# Reading a minibinder interface, side chain by side chain

The target is an acylphosphatase from an unclassified member of the Chloroflexota.

Target sequence: MPELAYLTATVHGHVKGVYYRAFTSRLAKSLGLRGYVRNLREMNAVQIHAEGPKEKLEELVSQLEVGPPESVVEQIDIDWSAFTGQFSNFEVRS

Starting minibinder: SPEAEREARLDREVNDLFREGERARNNPPEIFRAAVRAMRRHPESPALQELAQTLIAEAADDHGISEEESERLLRDAIEVVAIYDN

A model of the two together, with the target as the first chain:
Amino acid sequence: MPELAYLTATVHGHVKGVYYRAFTSRLAKSLGLRGYVRNLREMNAVQIHAEGPKEKLEELVSQLEVGPPESVVEQIDIDWSAFTGQFSNFEVRS
Amino acid sequence: SPEAEREARLDREVNDLFREGERARNNPPEIFRAAVRAMRRHPESPALQELAQTLIAEAADDHGISEEESERLLRDAIEVVAIYDN
């Protein structure tokens, strides 16, 4: 059985106004991950909450470091925690 | 393999849409038109339909465009794209 996990990633940089949330949503869905992505209003950052197989979450992080065209990822803060199963889909939030 | 070829084609279409949206980032009506064109070209692709709609929503949020104005821009884009089909 795959190891399941919960990932919180905060992506800092030039990541607003470059379709980072759309990029993340498509990527997460293609990996079979559930959760959501949102802009952090008070900073130049996007925050991702994702659950699923740890191997797929690691692939998500790898591609978040690249980002869509025109993005510049300066730093990603990562927190791993226990799988909860609370999400039924992957959403983009405001 | 045929599956790898389909996946590669989808990836190219996705990247093309991101690039088209980026080129028009300061022109919301053109972003909306780019998204509508993608939806029309790929009516059988749930992934591209969803991506195009997400780009529209993100563009509206980024530019402070109200839901009412977004609906108007979308209606205009549908009309223009239908007339000048590419």

Every structure here is a prediction, and every effect on binding is computed rather than measured.

## Around target Tyr19 and along binder helix 1

Step 1 makes the substitution I31V in binder helix 2, and predicted affinity holds about level. Ile31 only grazes target Tyr19, and the shorter valine does the same, so the missing carbon probably contributes little. Binder Leu55 loses its contact with target Ala22 at no evident cost. The starting design remains the template, the best design so far and the basis for the next step.

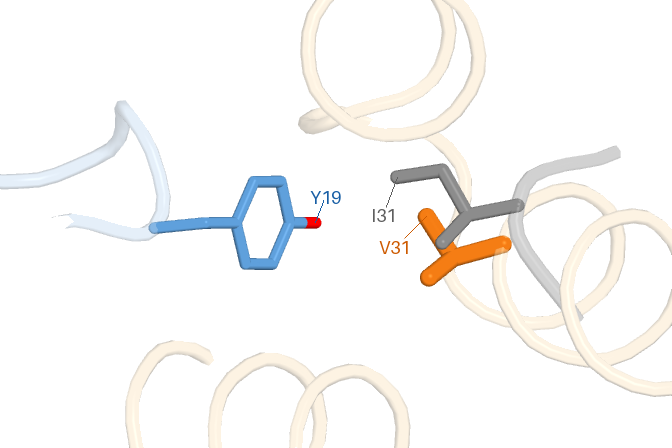
I31V beside target Tyr19, with the old side chain in gray, the new one in orange and the target in blue. These views use one predicted model apiece and draw its polar contacts as dashes; the description keeps to bonds found in a majority of the models.

Step 2, V14S/F18Y/G21Y, is predicted to bind far more weakly. In the template's helix 1, Val14 rests against target Arg26, Phe18 nestles among target Tyr19, Ala22, Phe23 and Pro69, and the Gly21 backbone hydrogen-bonds to target Tyr19. The variant cannot be placed reliably on the target. New hydroxyls at packing sites or a ring in place of glycine could each be responsible.

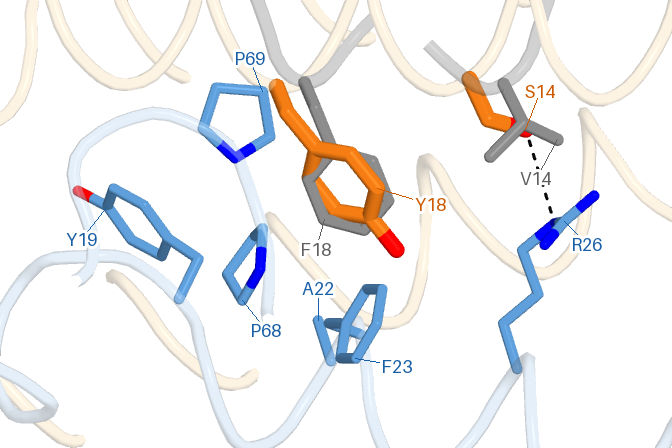
F18Y and V14S with target Tyr19, Ala22, Phe23, Arg26, Pro68 and Pro69.

With V14Q/F18M/E58F in step 3, computed binding drops steeply. No dependable complex emerges, but the template shows what is at stake. Besides changing two packing residues in helix 1, this step removes binder Glu58 from helix 3, where it hydrogen-bonds to the target backbone from Tyr19 through Ala22. Phenylalanine cannot make those bonds, though its share of the loss is unknown.

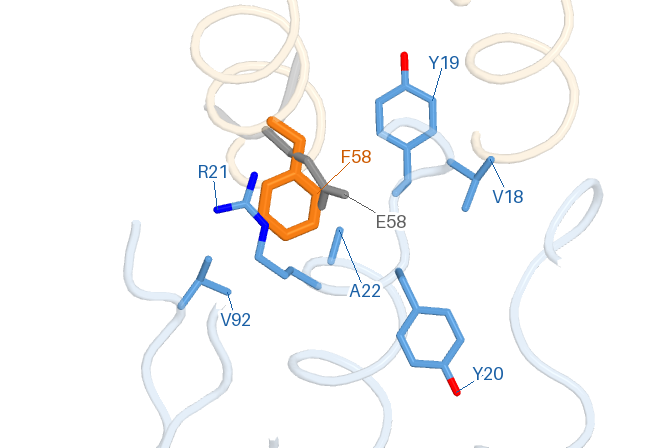
E58F laid onto the template's pose, with target residues Val18 through Ala22 and Val92.

Step 4, E13L, is predicted to be tolerated, with no real gain. Neither glutamate nor leucine at this helix 1 position keeps a steady contact with the target, which likely explains the indifference. Binder Leu55 again slips away from target Ala22, and the template stays as it is.

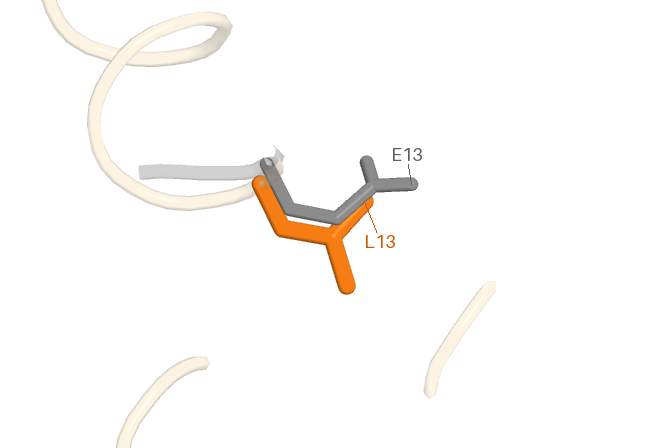
E13L, with no target residue near enough to be drawn.

## Facing the target helix from Ala22 to Lys29

Step 5 pairs I31F/E50Y, and by the model the variant is much less likely to bind. Binder Glu50, in helix 3, forms a salt bridge with target Lys29 that a neutral tyrosine cannot keep. Phenylalanine at binder position 31 also adds bulk near target Tyr19. The modelled arrangement is uncertain, and the two effects cannot be separated.

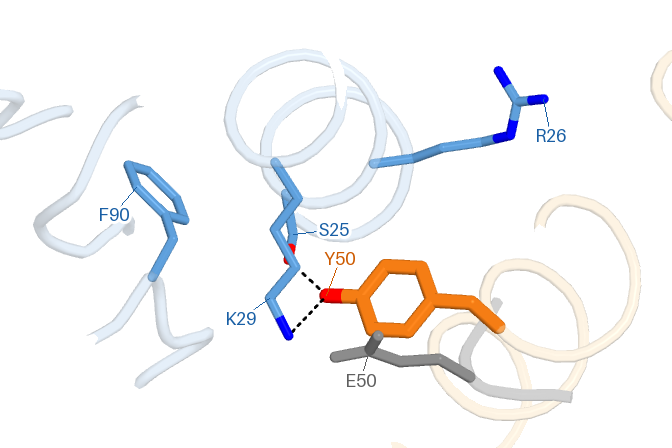
E50Y with target Ser25, Arg26, Lys29 and Phe90.

L10E/I31A, in step 6, sends predicted affinity far down. Binder Leu10 in helix 1 only brushes target Arg26, and binder Ile31 is just as marginal at target Tyr19, so the contacts do not explain why the variant finds no convincing fit. Losing two hydrophobic side chains might unsettle the binder's own fold.

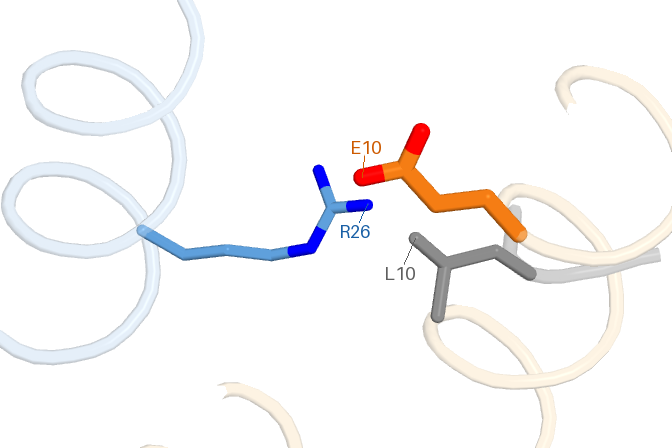
L10E laid onto the template's pose, beside target Arg26.

Step 7 tries T54Y alone, which is predicted to be severely damaging. Binder Thr54 sits in helix 3 against target Ala22 and Val92. With tyrosine there, the binder has no well-defined position on the target, suggesting that the space suits a small side chain and cannot take a ring.

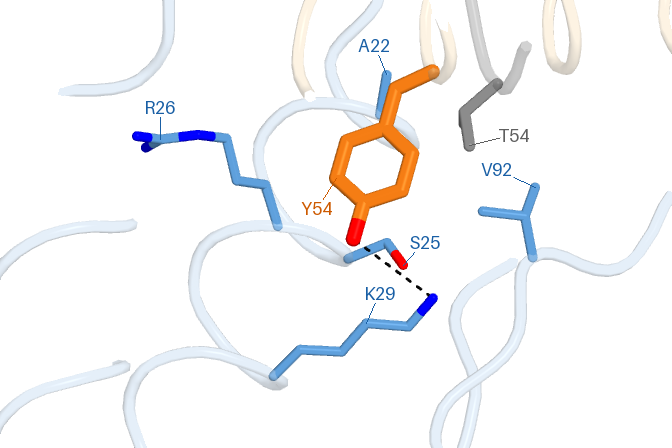
T54Y among target Ala22, Ser25, Arg26, Lys29 and Val92.

In step 8 the substitution is L51T, and predicted affinity rises sharply. Binder Leu51, in helix 3, leans on target Ala22, whereas the smaller threonine only skims target Arg26. Binder Leu55 also leaves target Ala22, while helix 1 gains packing through Leu10 on target Arg26 and Asn15 on target Pro69. Trimming the leucine may let the helices settle more favorably against the target. This variant becomes the template.

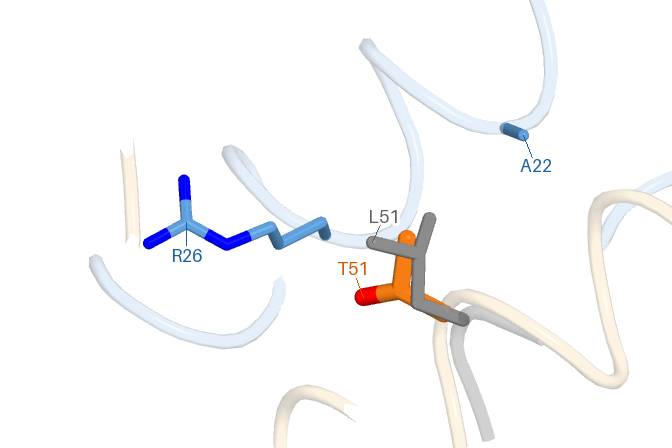
L51T with target Ala22 and Arg26.

## Target Arg21 and the C-terminal residues

Step 9, D62H, is far less likely to bind, by the model. Binder Asp62 in helix 3 forms a salt bridge with target Arg21, as do its neighbors Glu58 and Asp61. Histidine is larger and mostly neutral, and the variant yields no trustworthy complex. The negative charge here appears to matter even with other acids nearby.

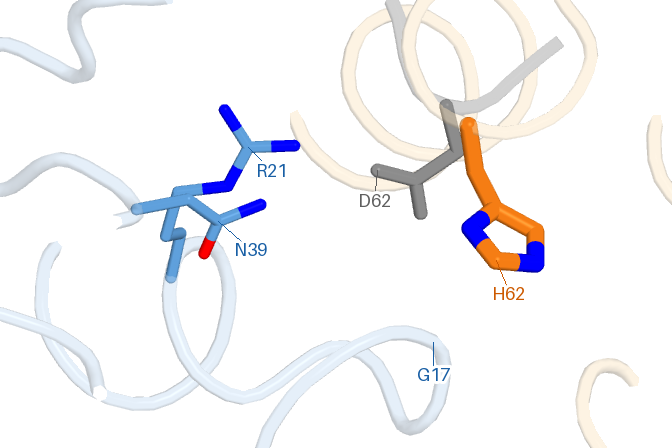
D62H with target Gly17, Arg21 and Asn39.

Step 10 combines I31V/E58R/D61R, and computed binding plunges. In the template, Glu58 holds the target backbone, Asp61 hydrogen-bonds to target Ser94, and both pair with target Arg21. The variant's placement is unresolved, but its arginines would be expected to repel that target arginine. Since I31V was tolerated earlier, the charge reversals are the likelier cause.

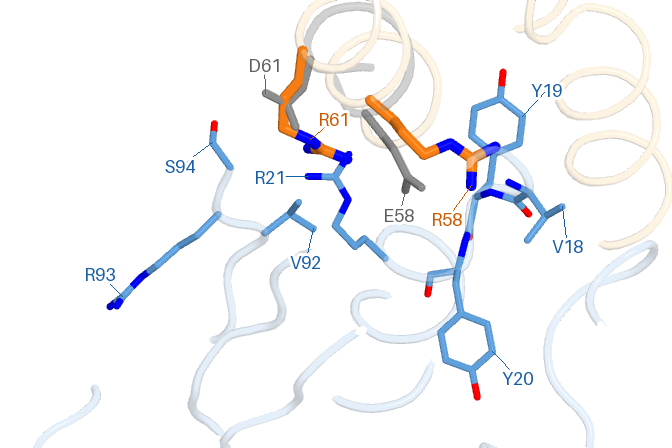
E58R and D61R laid onto the template's pose, with target Val18 through Arg21 and Val92 through Ser94.

T54W, in step 11, is predicted to bind much more weakly. Binder Thr54 lies against target Ala22 in this template, and with tryptophan in its place no reliable binding mode appears. Together with the tyrosine result, this points to a size limit at position 54.

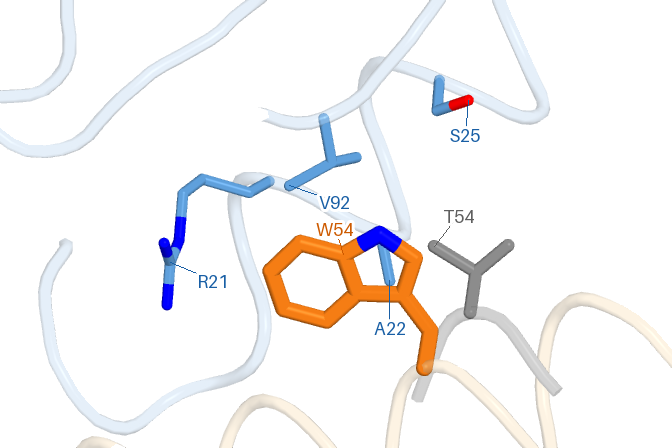
T54W with target Arg21, Ala22, Ser25 and Val92.

Step 12 introduces E22H/D61W and is predicted to bind more tightly. In helix 1, binder Glu22 sits close to the like charge of target Glu70, and histidine keeps the packing without that repulsion. Binder Trp61 gives up the aspartate's salt bridge and hydrogen bond to lie across target Arg21, Val92, Arg93 and Ser94. Binder Glu50 also stops packing against target Lys29. Either substitution could supply the gain, and both enter the template.

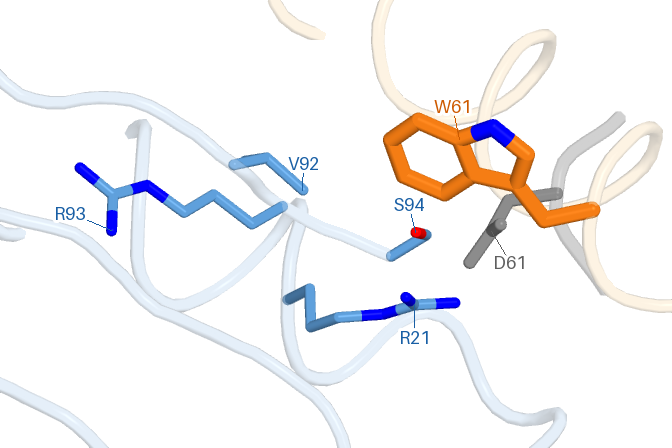
D61W with target Arg21, Val92, Arg93 and Ser94.

## Target Arg26 and Tyr19

With L10D in step 13, predicted affinity falls a long way. Binder Leu10 has rested on target Arg26 since step 8, and the aspartate hardly reaches it. An acid near an arginine can look attractive, but arginine also has a long hydrocarbon stem, and nonpolar packing seems to be worth more at this position.

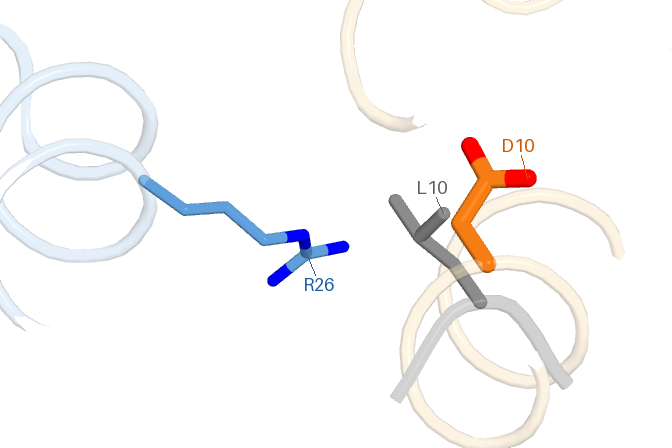
L10D beside target Arg26.

Step 14, F18L/G21N/A59Y, is predicted to be highly damaging. In the template, Phe18 touches target Tyr19, Ala22, Phe23, Pro68 and Pro69, a broad patch that leucine may cover poorly. Binder Gly21 hydrogen-bonds to target Tyr19 and binder Ala59, in helix 3, just reaches it, so enlarging both could crowd that ring. With no credible structure for the variant, these remain possibilities.

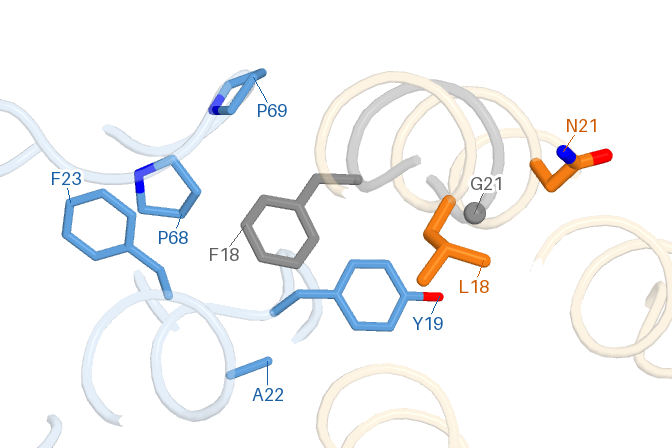
F18L and G21N laid onto the template's pose, with target Tyr19, Ala22, Phe23, Pro68 and Pro69.

Step 15 makes G21M by itself, and computed binding goes down sharply. The glycine's backbone hydrogen bond to target Tyr19 gives way to methionine packing, and binder Phe18 loses touch with target Ala22. Binder Thr51, Leu55 and Ala59 gain contacts with target Arg26, Ala22 and Tyr19, respectively. Those gains evidently do not compensate, perhaps because the extra bulk strains the fit.

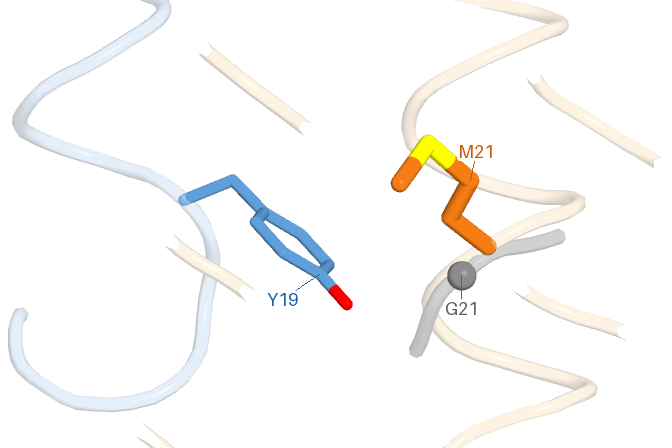
G21M beside target Tyr19.

Step 16 makes G21M/L55A/W61D, and computed binding goes up. Binder Met21 again trades the hydrogen bond for packing against target Tyr19, while Ala55 in helix 3 keeps the leucine's contact with that ring and Ala59 joins in. Binder Asp61 replaces the tryptophan's broad packing with a salt bridge to target Arg21 and a hydrogen bond to target Ser94. Relative to the template, binder Glu58 gains hydrogen bonds to the backbone of target Tyr19 and Tyr20.

One reading is that shrinking position 55 makes room for the methionine, since both touch the same tyrosine, but the return of Asp61 could also contribute. All three substitutions carry forward into the template.

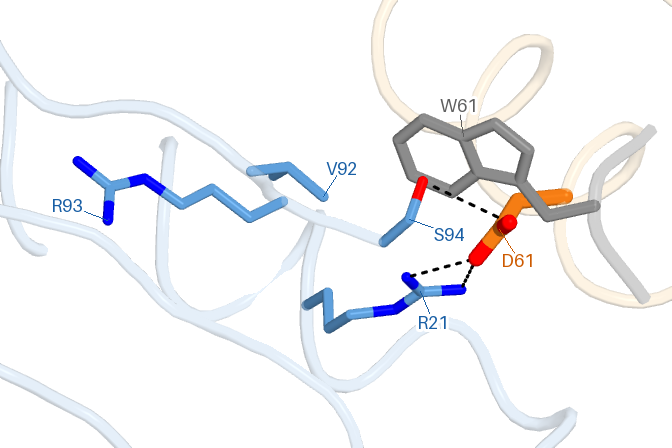
W61D with target Arg21, Val92, Arg93 and Ser94.

D11T, in step 17, leaves predicted affinity essentially unchanged. Binder Asp11 in helix 1 forms a salt bridge with target Arg26, and threonine offers a hydrogen bond instead. A neutral polar partner seems to be enough, and the template keeps its aspartate.

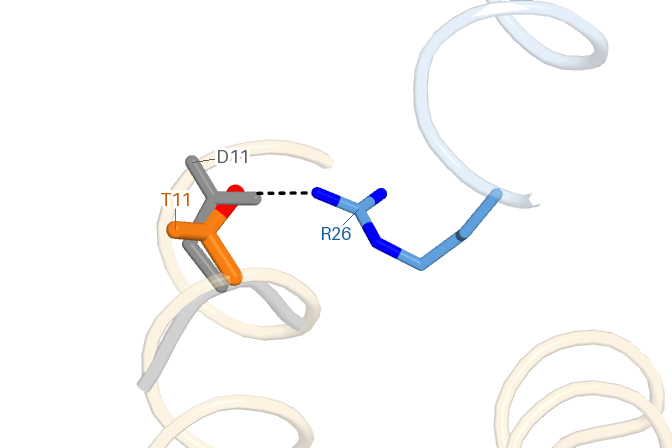
D11T beside target Arg26.

## The whole interface

The best design is the one from step 16. It differs from the start by G21M/E22H/L51T/L55A and is predicted to bind far more tightly, with a confidently modelled interface.

Final sequence: SPEAEREARLDREVNDLFREMHRARNNPPEIFRAAVRAMRRHPESPALQETAQTAIAEAADDHGISEEESERLLRDAIEVVAIYDN

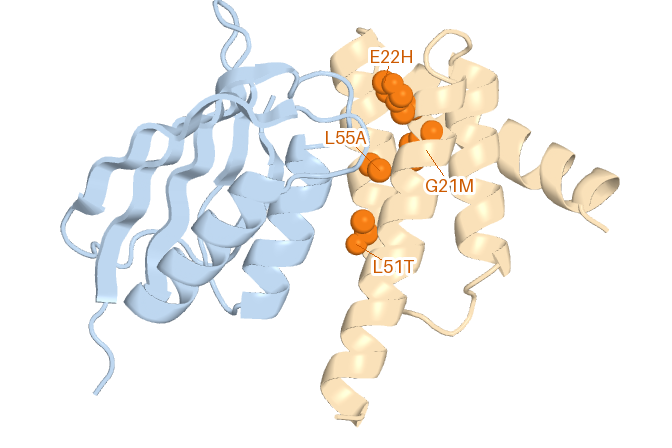
The final complex, with the target in pale blue, the binder in pale orange and the side chains that differ from the start as orange spheres.

The predictions favor a binder that brings acids to target Arg21. Binder Glu58, Asp61 and Asp62 all pair with it, and Glu58 also hydrogen-bonds to the target backbone from Tyr19 through Ala22. Position 61 can hold tryptophan, at least alongside His22, but every variant that replaces Glu58 or Asp62 is predicted to bind far more weakly, although Glu58 is never changed alone.

Beside that cluster, they favor closely fitted nonpolar packing. Binder Phe18 spans the target's helix and its Pro68–Pro69 loop, while binder Met21, Ala55 and Ala59 meet target Tyr19. The methionine is favored only in company with Ala55 and Asp61. At the edge, binder His22 lies against target Glu70 and hydrogen-bonds to the backbone of target Gly17. Target Arg26 is served by nonpolar residues at binder positions 10 and 14, a salt bridge from binder Glu7, and aspartate or threonine at position 11.

Facing the target helix, the predictions prefer small side chains, with threonine at binder positions 51 and 54. They argue against large aromatics at 54, aspartate at 10, positive charges aimed at target Arg21, and extra bulk at 21 with its surroundings left unchanged.